Student: How can an antibody grip a surface where arginines and acidic residues surround a few hydrophobic side chains? The target is UPF0235 protein THC_0056, from Thermodesulfobacteriota.

Target: MLLKVKVKPSSGRDEILVFKEPDYMEISLRAKPENNEANLALCKFLARVFEKSVDAIKIIQGKTSKRKVLSIEGLTEAELKERFSR

Starting Fv: VH: QVQLQESGAELMKPGASVKLSCKTSGYIFTVYYMEWLKQRPGHGLEWVGEIDVYNGYTKYNEKFKGRATFTADTSSNMAYMQLSSLTTEDSAIYYCARWVLYGLLAMDYWGQGTSVTVSS VL: DIVMTQSPSSLSVSAGEKVTLSCKSSQSLYNSDNKRNKLAWYQQKPGQAPKLLIYGASRRQSGVPDRFTGSGSGTDFTLTISSVQAEDLAVYYCQNYYSSTYTFGAGTKLELK

Predicted structure:
């Protein structure tokens, strides 16, 4: 599926701050947002949250932006709703 | 079935160091922060700090900074807290508790606690 | 650090009575980004570890009886037990998770007459 993400800088935890159905998240990361390190950190974080390999997660839009679109293999909108709409 | 099994009671002398363990099962260890808490008899709960068990990021309550050290071993699903330079004020029950990465929940499962007694 | 103040410190009631526990924070726990209060309630029975009852000020953890209700916003929070049962004998703690250092109230001890 495609997941829309807004990345926020963090001085604390890496965590999911907001989930809005069906396909939007705001994510806080300690990694600085201006380089490939931040993009890799985002993909690693989502891979561990969704229990996927990092290769299943690809940034398809917004590689240099706080607002990104990611392709996530094997994830569905129904799974997001079940896990995160609480 | 989520379980956090803590190590057994510790009897310590002032100035020593103690290392407590928390063995986890029934969930994916790396999708949670591990929290450590202190409770003295007849006192409330005090947060010692936390570790991201996947990448080793730690945050300590300022009261314990420099004396408390958190580590984790993802191959064995073990979290550890070491507390150095013990005094009688460190006599307490110490808990491990998990916290999910979602930021929307709290500490949902706790270990049974480890009693640490520091006496001359 | 955010100071959490619980009242009363102890309370003695009969089974079946309604109980209201207060928790006040020294600053607002409301997060405008996700529109949630960063406040939890825990129950600790004698000789046991704390157990999560309520998160987000008002959300019941799975398996918690519906007689437990969390309410409030900002700085003022309430845990209500609509009809106290014998197994509800415990100390109840509120916890802030808004700031970078998590803090707990001193607890309210609930006793049965």
């Amino acid at each position: 599926m495609l997941l829309k993400v807004k990345v926020k800088p963090s001085s604390g935890r890496d965590e999911i701050l907001v989930f809005k159905e069906p396909d939007y998240m705001e994510i806080s990361l300690r990694a600085k947002p201006e380089n490939n390190e931040a993009n890799l950190a985002l993909c690693k974080f989502l891979a561990r949250v969704f229990e996927k390999s990092v290769d299943a997660i690809k940034i398809i839009q917004g590689k240099t932006s706080k607002r990104k679109v990611l392709s996530i293999e094997g994830l569905t909108e129904a799974e997001l709703k079940e896990r995160f709409s609480r | 079935q989520v379980q956090l099994q803590e190590s057994g009671a510790e009897l310590m002398k002032p100035g020593a160091s103690v290392k407590l363990s928390c063995k986890t099962s029934g969930y994916i260890f790396t999708v949670y922060y591990m929290e450590w808490l202190k409770q003295r008899p007849g006192h409330g709960l005090e947060w010692v700090g936390e570790i991201d068990v996947y990448n080793g990021y730690t945050k300590y309550n300022e009261k314990f900074k420099g004396r408390a050290t958190f580590t984790a071993d993802t191959s064995s699903n073990m979290a550890y807290m070491q507390l150095s330079s013990l005094t009688t004020e460190d006599s307490a029950i110490y808990y491990c508790a998990r916290w999910v990465l979602y930021g929307l929940l709290a500490m949902d499962y706790w270990g049974q606690g480890t009693s640490v007694t520091v006496s001359s | 650090d955010i100071v959490m103040t619980q009242s009363p410190s102890s309370l003695s009631v009969s089974a079946g009575e309604k109980v209201t526990l207060s928790c006040k924070s020294s600053q607002s726990l409301y997060n405008s980004d996700n529109k949630r209060n960063k406040l939890a309630w825990y129950q600790q029975k004698p000789g046991q570890a704390p157990k999560l009852l309520i998160y987000g000020a008002s959300r019941r953890q799975s398996g918690v009886p519906d007689r437990f209700t969390g309410s409030g916003s900002g700085t003022d929070f309430t845990l209500t037990i609509s009809s106290v049962q014998a197994e509800d004998l415990a100390v109840y703690y509120c916890q802030n998770y808004y700031s970078s250092t998590y803090t707990f109230g001193a607890g309210t001890k609930l006793e049965l007459k």

Tutor: It has to match those charges while covering the nonpolar surface. All structures and outcomes here are model predictions, untested by experiment. Numbering runs sequentially along each chain; binder residues carry VH or VL, and unprefixed ones belong to the target.

Student: What does VH T30D do in CDR-H1?

Tutor: It comes out far behind in the prediction, with no reliable binding pose. The threonine hydrogen-bonds to R48 through its backbone, which aspartate could also do, so that contact doesn't explain the loss.

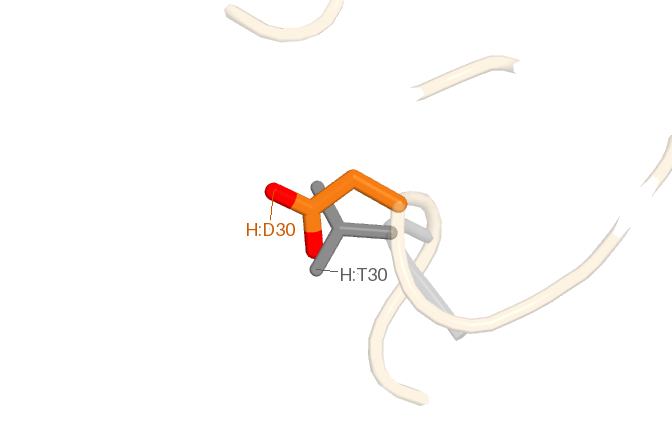
VH T30D, with no target residue near enough to draw; close-ups show old side chains gray, new ones orange and target residues blue. Only one of the repeated predictions is pictured each time, with dashes for its possible hydrogen bonds; the text follows the consensus of the predictions, so the two can differ.

Student: And VH Y54R, in CDR-H2?

Tutor: Predicted binding is much weaker, and the pose is uncertain. Tyrosine rests against R48 on a target helix. An aromatic ring suits that cation, whereas another arginine probably repels it.

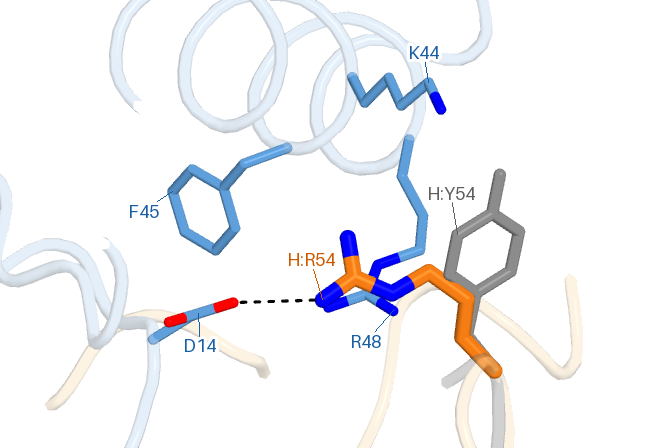
VH Y54R with target D14, K44, F45 and R48.

Student: What about VH I28M/D52N/Y102M?

Tutor: The predicted effect is strongly negative, leaving no dependable pose. In the parent sequence, VH I28 lies against E51, VH D52 forms a salt bridge with R48, and VH Y102 covers I16 and F84. Losing the charge or the ring could matter, but neither is isolated.

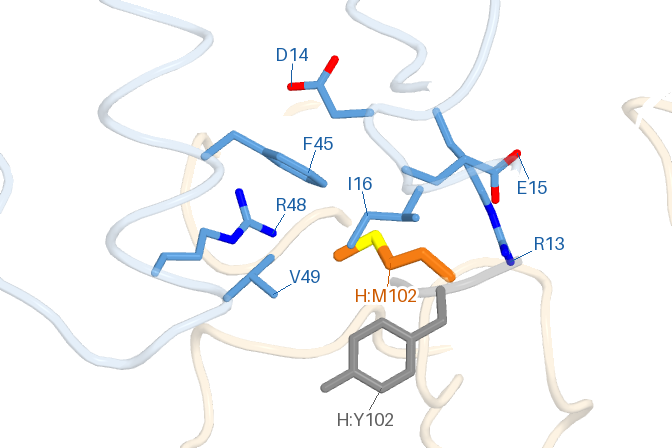
VH Y102M, laid onto the earlier design's pose, near target I16, F45 and V49.

Student: How does VH V100A fare in CDR-H3?

Tutor: It comes out far ahead in the prediction and becomes the parent sequence. Neither side chain steadily touches the target. However, VH L101 now reaches V49, and VH G103 gains a backbone hydrogen bond with I16. The smaller residue may let the loop settle against that strand, although VL D33 also ends up near the like-charged E26.

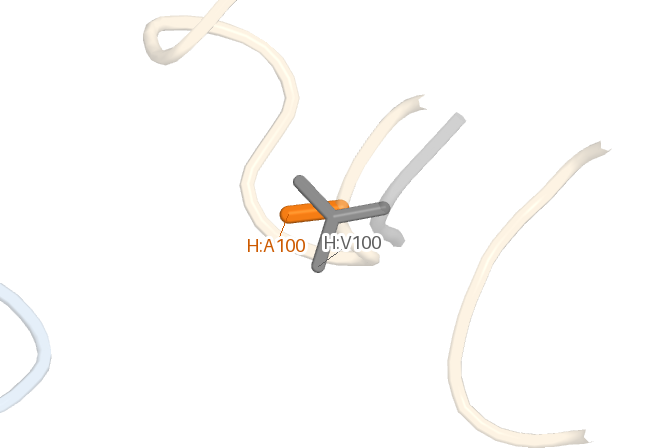
VH V100A, with no target residue close enough to show.

Student: What happens with VH N55S/Y57R and VL N34A/S62K?

Tutor: Together they are expected to hurt. VH Y57 lies across G12, R13 and R30; arginine keeps only R30, pairing like charges. VL A34 loosens the contact with V18, while VH S55 and VL K62 make no steady contact. A new salt bridge from VL K35 to E26 apparently cannot compensate.

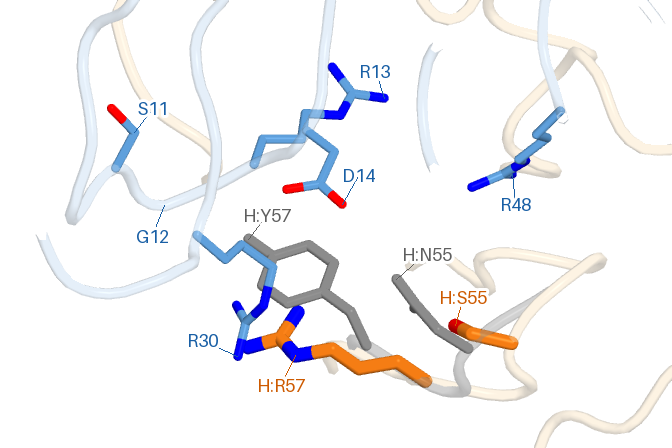
VH N55S/Y57R near target G12, R13, D14 and R30.

Student: And VH Y57S/Y102R with VL R59N/S62T?

Tutor: This mutant is computed to be highly unfavorable and has no trustworthy pose. It removes the rings that meet R30 and the I16/F84 patch, plus the arginine that hydrogen-bonds to the R86 backbone. Charge on that hydrophobic patch is one plausible cause among several.

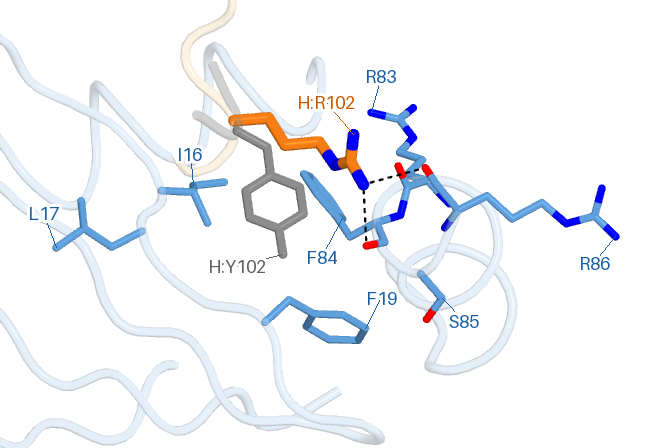
VH Y102R with target I16, F19, F84 and R86.

Student: What does VH L101F do?

Tutor: Predicted binding is weaker. Phenylalanine keeps leucine's backbone bond with I16 and its packing against F45, R48 and V49. Elsewhere, VH D52 sits near D14 and VH K59 near R13, both like-charge pairs, so the ring may shift the fit in this background.

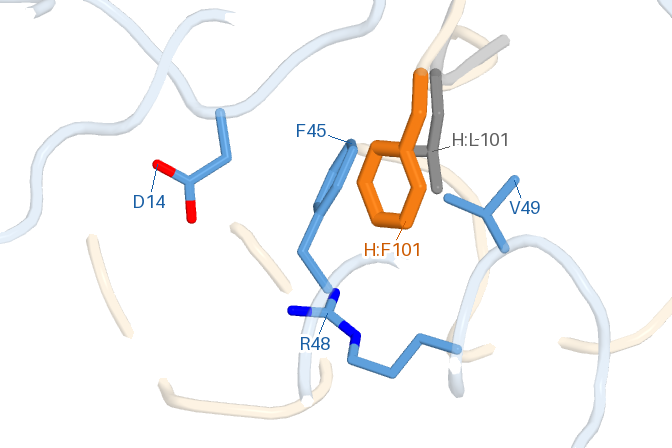
VH L101F with target D14, F45, R48 and V49.

Student: And VL Y102R, in CDR-L3?

Tutor: The predicted effect is negative. This tyrosine hydrogen-bonds to R13. Arginine loses that bond and brings a positive charge alongside, which probably accounts for the decline.

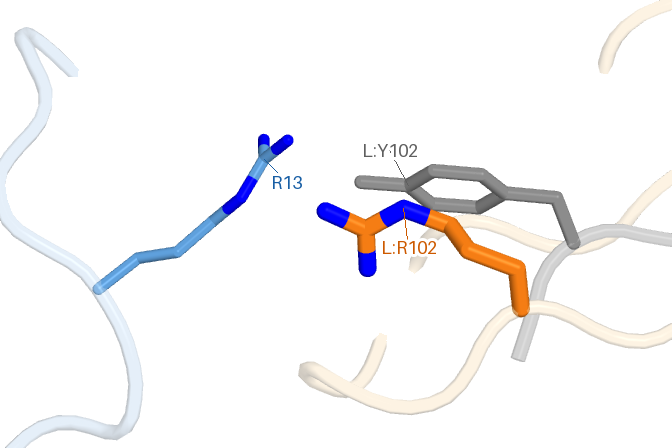
VL Y102R beside target R13.

Student: How about VH Y57Q with VL Y55L/Y102L?

Tutor: That falls far behind in the prediction. Glutamine hydrogen-bonds to R30 but gives up the ring's broad packing. The leucines lack hydroxyls, and the bonds to the R86 backbone and to R13 disappear. VH L101 also loses R48 and V49, so the damage seems widespread.

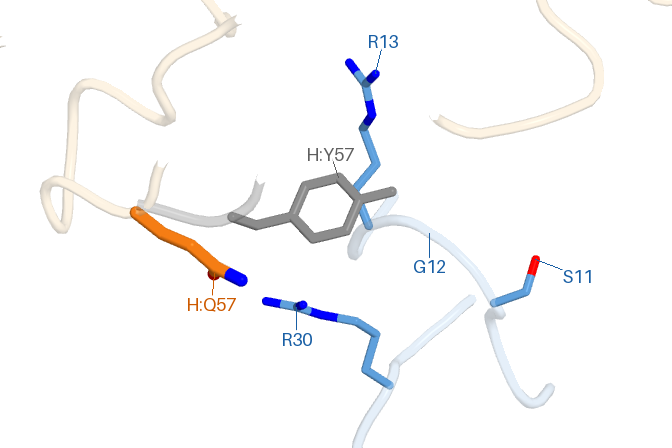
VH Y57Q with target S11, G12, R13 and R30.

Student: What about VH E50K/G103H with VL R59K?

Tutor: It is expected to hurt badly, and no convincing pose emerges. VH E50 forms a salt bridge with R13, which lysine would repel. Histidine may crowd the backbone pairing of VH G103 with I16, and VL K59 may not reproduce arginine's bond to R86.

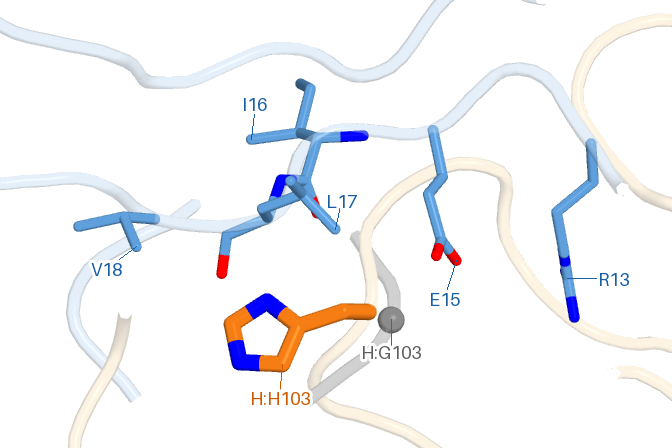
VH G103H near target R13, E15, I16 and L17.

Student: And VH Y33H/Y54E/Y102I with VL R59W?

Tutor: Predicted binding is far weaker, with the pose unresolved. The replaced tyrosines respectively meet R13 and the D14 backbone, R48, and I16 and F84; the arginine holds R86. Glutamate might complement R48, but these simultaneous changes hide its own effect.

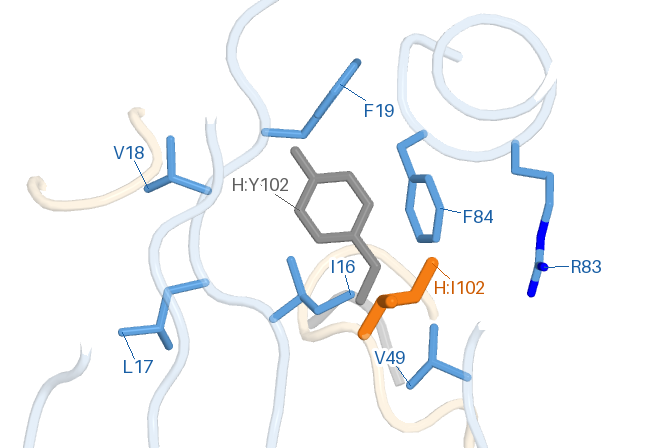
VH Y102I with target I16, V18, F19 and F84.

Student: What comes of VH I28T/A100S/L101F/L105Y?

Tutor: The predicted effect is positive, making this the parent sequence. VH L105 only grazes R86, whereas tyrosine packs against R83, F84 and R86 and hydrogen-bonds to both arginines. VH T28 adds a hydrogen bond to E51, and VH S100 makes no steady contact. VH F101 keeps leucine's contacts; since it is unfavorable alone, the other substitutions may offset or accommodate it.

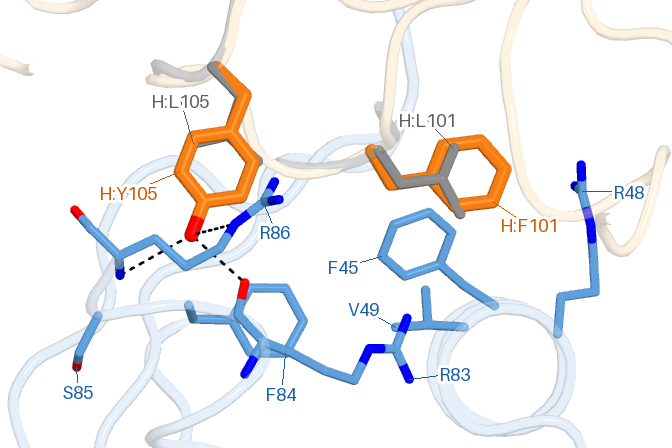
VH L101F/L105Y with target F45, V49, R83, F84 and R86.

Student: And VH W99A/M107F with VL T101P?

Tutor: These are computed to be favorable and carry forward. VH position 99 only brushes R13 before and after, and the other two make no steady contact. VL K38 gains a salt bridge with E15, while VH Y57 loses a bond to the G12 backbone. Loop reshaping is a possible explanation.

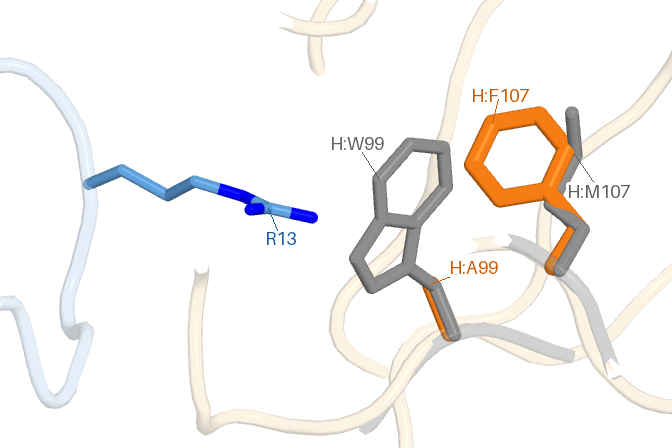
VH W99A/M107F with target R13.

Student: What does VH N55D/Y57A/F101W do?

Tutor: It comes out well behind in the prediction, a large loss. Aspartate gains salt bridges with R30 and R48 but approaches the acidic D14. Alanine gives up most of the packing on R30, tryptophan gains no new partners, and VH T30 loses its bond to R48. The added ion pairs seem insufficient to cover those losses.

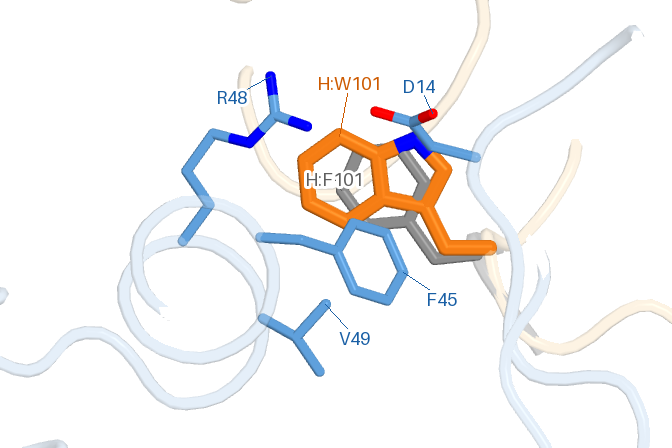
VH F101W with target D14, F45, R48 and V49.

Student: And VH N55D/A99R with VL D33G?

Tutor: Predicted binding is essentially unchanged, so the parent sequence stays. VH D55 and VH D52 gain salt bridges with R30, but VH R99 brings positive charge near R13, which loses its bridge to VH E35. Glycine removes both the attraction of VL D33 to K8 and its repulsion from E26. These effects may cancel.

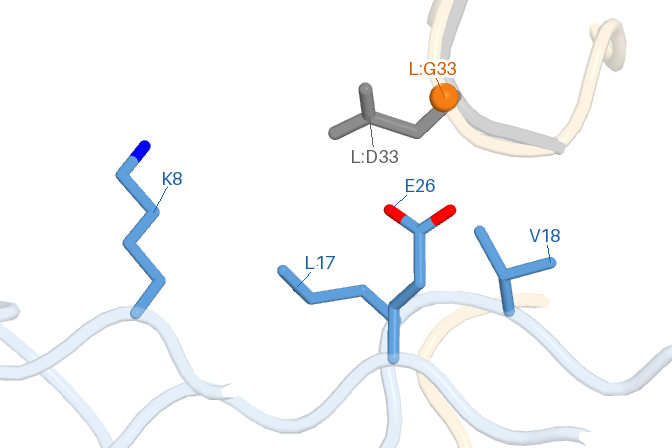
VL D33G with target K8, L17, V18 and E26.

Student: Which design is best overall?

Tutor: The one carrying VH I28T/W99A/V100S/L101F/L105Y/M107F and VL T101P. Its predicted binding is much stronger than at the start, and its interface is confidently modelled.

Final Fv: VH: QVQLQESGAELMKPGASVKLSCKTSGYTFTVYYMEWLKQRPGHGLEWVGEIDVYNGYTKYNEKFKGRATFTADTSSNMAYMQLSSLTTEDSAIYYCARASFYGLYAFDYWGQGTSVTVSS VL: DIVMTQSPSSLSVSAGEKVTLSCKSSQSLYNSDNKRNKLAWYQQKPGQAPKLLIYGASRRQSGVPDRFTGSGSGTDFTLTISSVQAEDLAVYYCQNYYSSPYTFGAGTKLELK

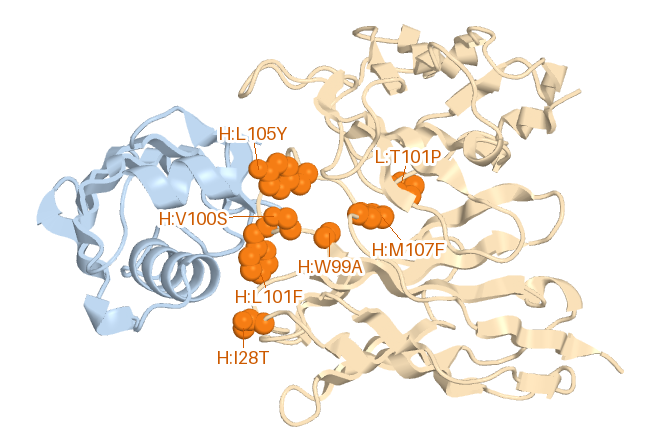
The final complex, target pale blue and binder pale orange, with side chains that differ from the start as orange spheres.

Student: So what does this target want from a binder?

Tutor: The predictions favor a CDR-H3 whose backbone pairs with I16 at VH 101 and 103, with glycine at 103 and a small residue at 100. They favor a hydrophobic side chain at VH 101 against F45 and V49, and tyrosines at VH 102 and 105 around F84, though support for those tyrosines comes from combined substitutions.

Around that core, the favored designs meet R13 with VH E35, VH E50, VH Y33 and VL Y102; R48 with VH D52 and VH Y54; and R30 with VH Y57. VL Y55 and VL R59 hydrogen-bond to the R86 backbone. Avoid positive charges beside the target's arginines, aspartate at VH 30, and trading aromatic packing for extra polar contacts.